# Substitutions in a minibinder against a WYL domain-containing protein

The target was a WYL domain-containing protein from Bacillota.

Target sequence: MLRVSNQKDNNDDIKIKRLYADDVGICGKVIIIQNAMNKNVNVKIRYNSKQEILNKEIPPVKIVKFIDKNLFYLISIENGELAYYRINRIIDIKLTKTKSIVSDEDLKLLDIFDYGYHICNRH

Starting binder sequence: SSRAEKAARIAYLEQRFLSLKARAQEIMASGSGAAASRRIEELYFQMMEVQQEIRLLREEMQEEEEEQQ

All structures and binding effects described here are computational predictions, not measurements.

## S37R

With S37R in helix 2, the binder was predicted to grip the target about as tightly as the reference, initially the starting design. Neither could be placed reliably on the target, and the substitution was not kept.

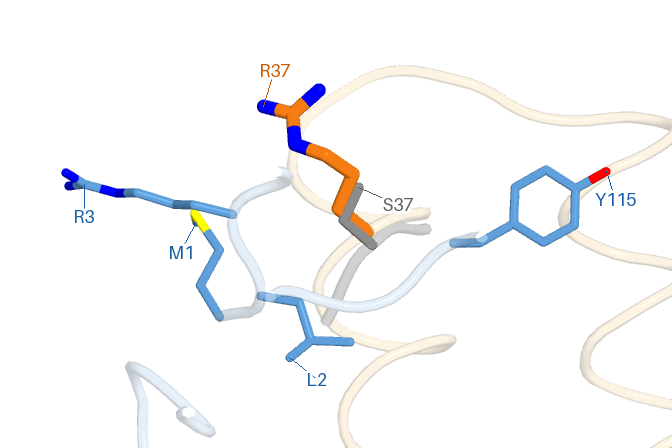
S37R with target residues M1, L2, R3 and Y115, showing the old side chain in gray, the new one in orange and the target in blue. Only one of the repeated predictions is pictured each time, with dashes for its possible hydrogen bonds; some don't hold up in repeat predictions, and the text doesn't count them.

## S37I

S37I weakened the predicted interaction. It replaced a small polar side chain with a branched hydrophobic one, but the binding mode remained too uncertain to explain the loss.

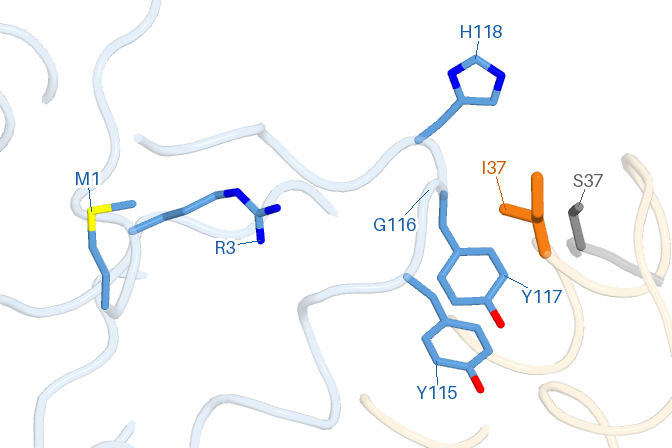
S37I with target residues Y115, G116, Y117 and H118.

## M48Q

Predicted binding strength was lower for the helix 2 mutant M48Q than for the reference. Removing a hydrophobic side chain may have been costly, although neither design offered dependable contacts.

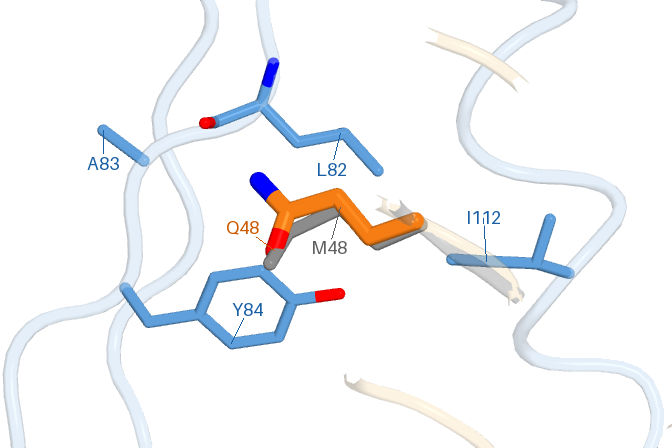
M48Q with target residues L82, A83, Y84 and I112, the old binder laid onto the new pose.

## R58Q

R58Q amounted to a loss for predicted binding. It removed a positive charge from helix 2, with the binder's placement still unresolved.

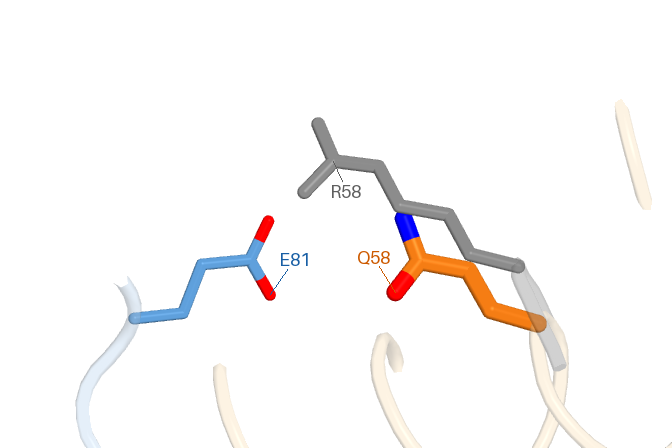
R58Q with target residue E81.

## E41I

Introducing E41I impaired predicted binding. A hydrophobic group replaced a carboxylate in helix 2, and again no reliable complex emerged.

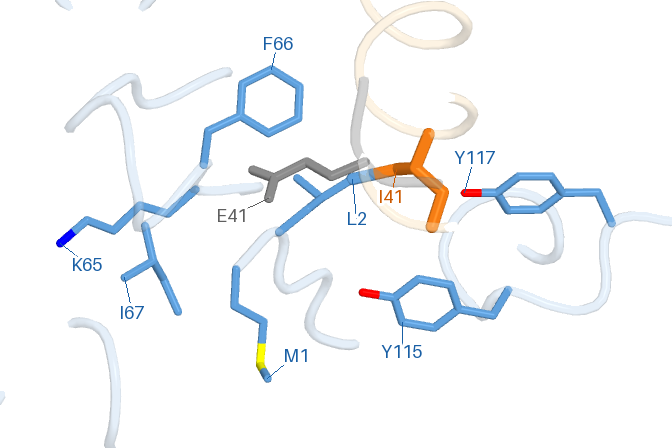
E41I with target residues K65, F66, I67, Y115 and Y117.

## S37V, R38K, E42I and Q52R

With S37V, R38K, E42I and Q52R together in helix 2, the binder was expected to hold the target more loosely than the reference. Its position stayed uncertain, and no single substitution could be blamed.

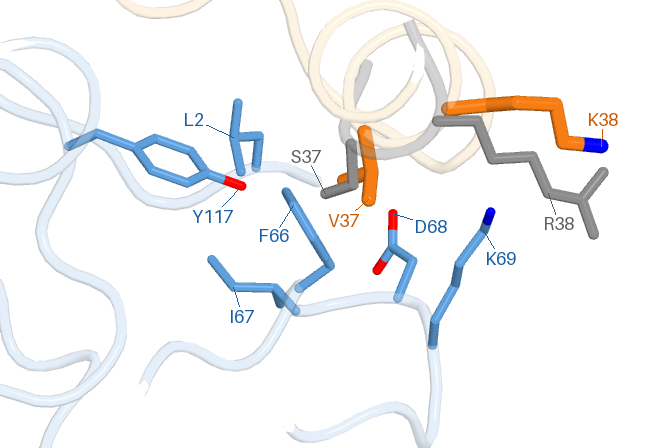
S37V and R38K with target residues F66, I67, D68, K69 and Y117, the old binder laid onto the new pose.

## Q62R

Q62R strengthened the predicted interaction, and this mutant became the reference. The binder now had a defined position on the target. However, R62, late in helix 2, made no persistent target contact, so its own contacts did not explain the gain.

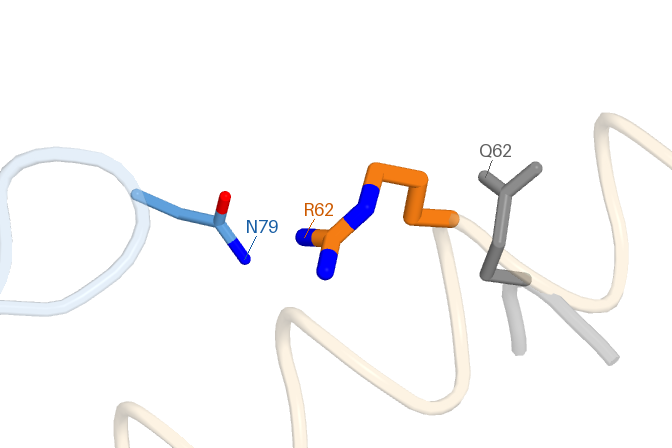
Q62R with target residue N79.

## E41Q

Predicted binding was far weaker for E41Q than for the reference. Binder E41 had rested against target F66, I67 and Y117 and hydrogen-bonded to the backbone of I67 and D68. With glutamine, the defined binding mode disappeared. The two side chains are similar in size, which suggested that the carboxylate, a strong acceptor for backbone NH groups, was what mattered. The earlier E41I result fitted this reading.

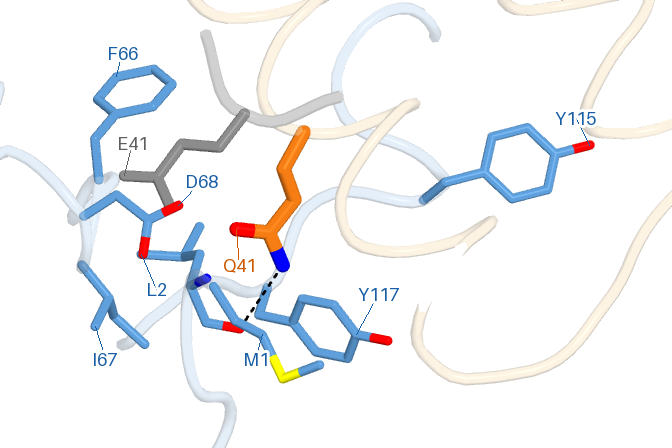
E41Q with target residues F66, I67, D68, Y115 and Y117.

## S37M, I40E, E41F and M48Y

The combination of S37M, I40E, E41F and M48Y was a large loss for predicted binding and left no reliable pose. In the reference, binder S37 had grazed target Y115 and Y117, I40 had lain against Y115, and M48 had met F66, Y73 and Y84. The mutant put a charge at one hydrophobic contact, enlarged another and removed the E41 carboxylate. That removal might have sufficed, but the effects were not separated.

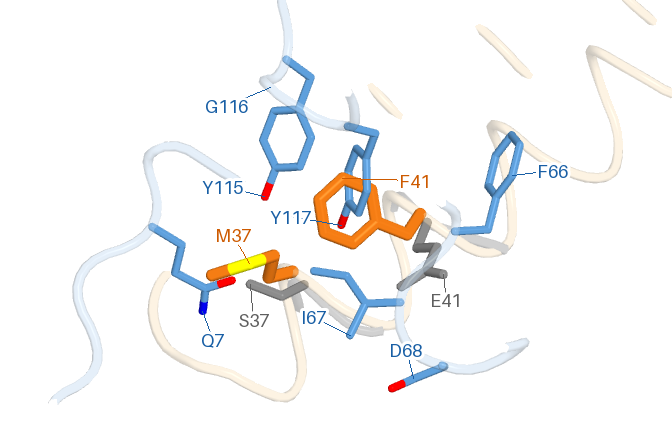
E41F and S37M with target residues F66, I67, D68, Y115 and Y117, the mutant laid onto the earlier design's pose.

## Y44Q

Introducing Y44Q greatly improved predicted binding, and the mutant became the reference, retaining Q62R. In helix 2, Y44 had leaned on target I112 and Y115. Q44 instead hydrogen-bonded to the I112 backbone and packed against F113. The slimmer amide probably reached a backbone group that the ring could not satisfy. The gain came despite binder R55 losing contact with target A83.

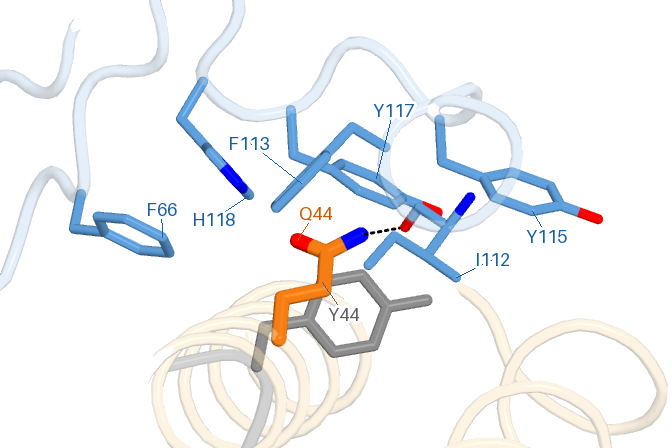
Y44Q with target residues F66, I112, F113, Y115 and Y117.

## Q44S

Once Q44S was made, the modelled grip was far looser than that of the reference, and the binder could no longer be placed with confidence. Serine can form hydrogen bonds, but it was probably too short to reach the target I112 backbone or cover F113.

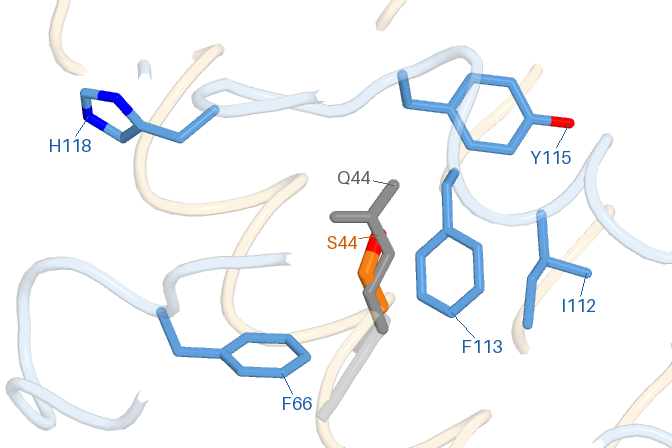
Q44S with target residues F66, I112, F113 and Y115.

## R58K

R58K left the predicted interaction essentially unchanged and was not kept. Lysine preserved the salt bridge from binder position 58 to target E81, and binder R55 regained contact with target A83. Together with the earlier R58Q loss, this suggested that positive charge mattered more than the particular basic residue.

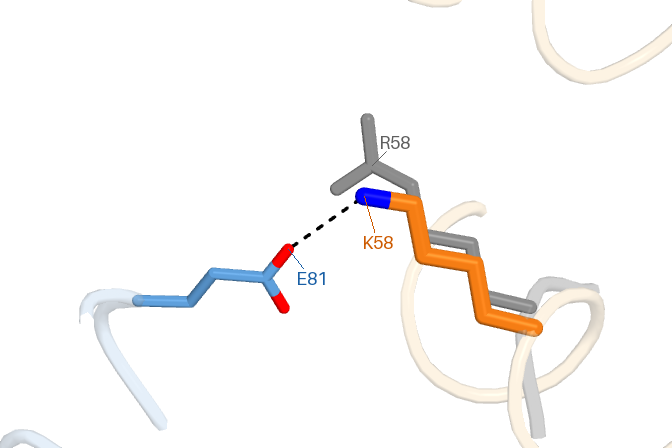
R58K with target residue E81.

## Q52I

Predicted binding strength for Q52I was about level with the reference, which was retained. Both side chains lay against target Y84 from helix 2, so this contact appeared to accept polar and hydrophobic residues. A new hydrogen bond between binder S37 and target Y115 brought no evident benefit.

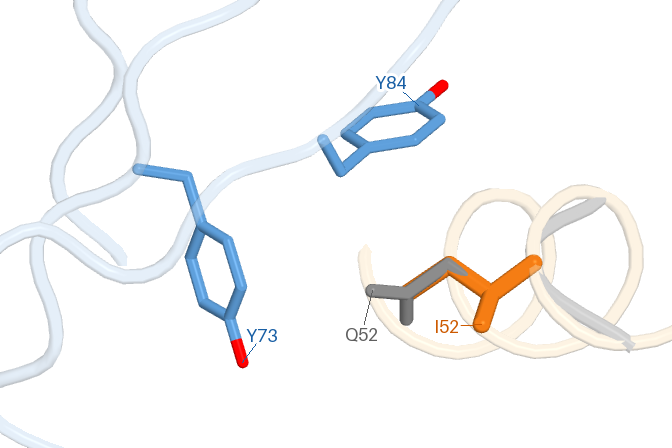
Q52I with target residues Y73 and Y84.

## K21F, S37T, E41L and F45Q

K21F, S37T, E41L and F45Q together represented a large loss for predicted binding, with no dependable pose remaining. Binder K21, in helix 1, had contacted target I112, while S37 had touched Y117 and F45 had covered F66, K69, L71 and Y73. Leucine removed the like-charge pairing of binder E41 with target D68, but also the side chain's capacity for hydrogen bonds. That change and the loss of the F45 ring were plausible causes, although neither was isolated.

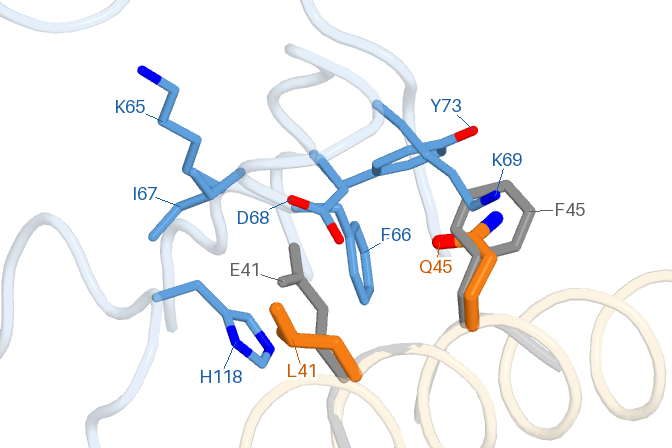
E41L and F45Q with target residues F66, I67, D68, K69 and Y73, the mutant laid onto the earlier design's pose.

## Q44M

Introducing Q44M severely impaired predicted binding. Methionine packed against target F113 and Y115 but lacked the hydrogen bond to the I112 backbone, and binder R55 lost its salt bridge to target E81. Taken with tyrosine and serine, this suggested that position 44 needed both the reach and the polar tip of glutamine.

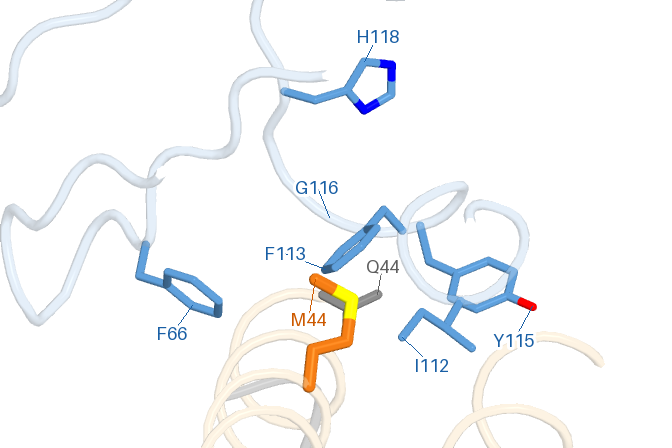
Q44M with target residues F66, I112, F113 and Y115.

## A7R, A24L, M28A and S37R

With A7R, A24L, M28A and S37R, the binder was predicted to grip more tightly than the reference, and all were kept. In helix 1, L24 reached target I112 and Y115, where alanine had made no lasting contact. A28 still touched Y115, and position 7 had no stable contact before or after. In helix 2, R37 maintained the contact with target Y117. Binder M47 and R55 gained contacts with target I112 and A83, respectively, while binder E41 lost its packing against target F66. Fuller hydrophobic coverage around target I112 and Y115 may explain the gain, but no single substitution could be credited.

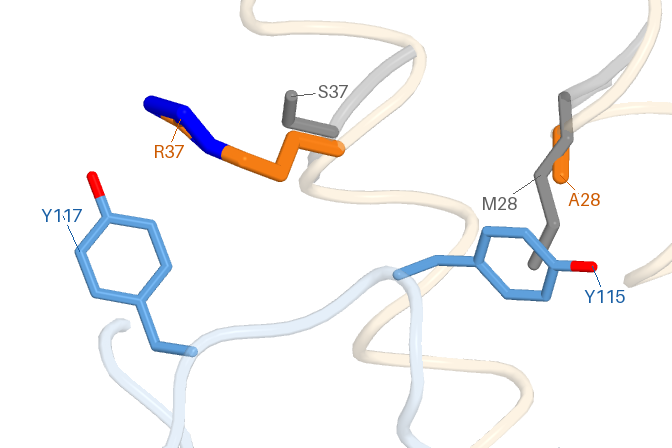
S37R and M28A with target residues Y115 and Y117.

## Final design and target preferences

The best design carried A7R, A24L, M28A, S37R, Y44Q and Q62R. It had a confidently modelled interface and was predicted to bind far better than the starting design.

Final binder sequence: SSRAEKRARIAYLEQRFLSLKARLQEIAASGSGAAARRRIEELQFQMMEVQQEIRLLREEMREEEEEQQ

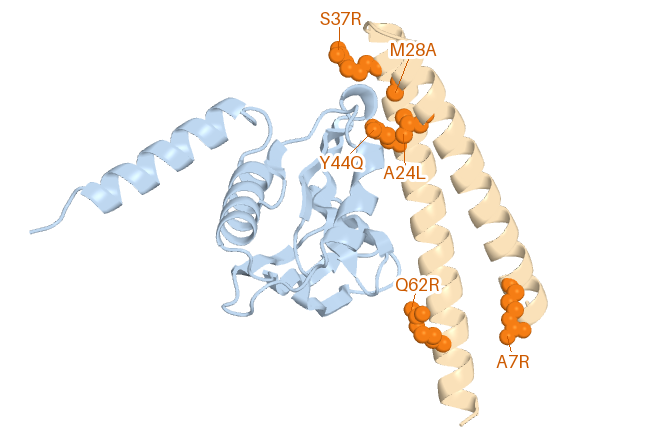
The final complex, with the target in pale blue, the binder in pale orange and side chains that differ from the start as orange spheres.

The predictions most clearly favored two polar binder residues that hydrogen-bonded to the target backbone: glutamate at position 41, facing I67, and glutamine at position 44, facing I112. Around them, the final model placed hydrophobic side chains on two target patches. Binder L24, A28, I40 and M47, assisted by K21, covered the target's helical I112 and loop residue Y115. Binder F45 and M48 covered the strand residues F66, L71, Y73 and Y84, and binder Q51 added a hydrogen bond to Y84. Most of these positions were not tested individually.

Further along helix 2, the predictions favored positive charge, with binder R55 pairing with target E78 and E81, and either arginine or lysine at binder position 58 pairing with E81. Binder position 52 tolerated glutamine or isoleucine, while R62 helped for reasons its contacts did not reveal. The predictions argued against replacing binder E41, even with glutamine, and against short, aromatic or purely hydrophobic side chains at position 44. Less firmly, because the poses were uncertain, they also disfavored isoleucine at 37 and glutamine at 48 or 58.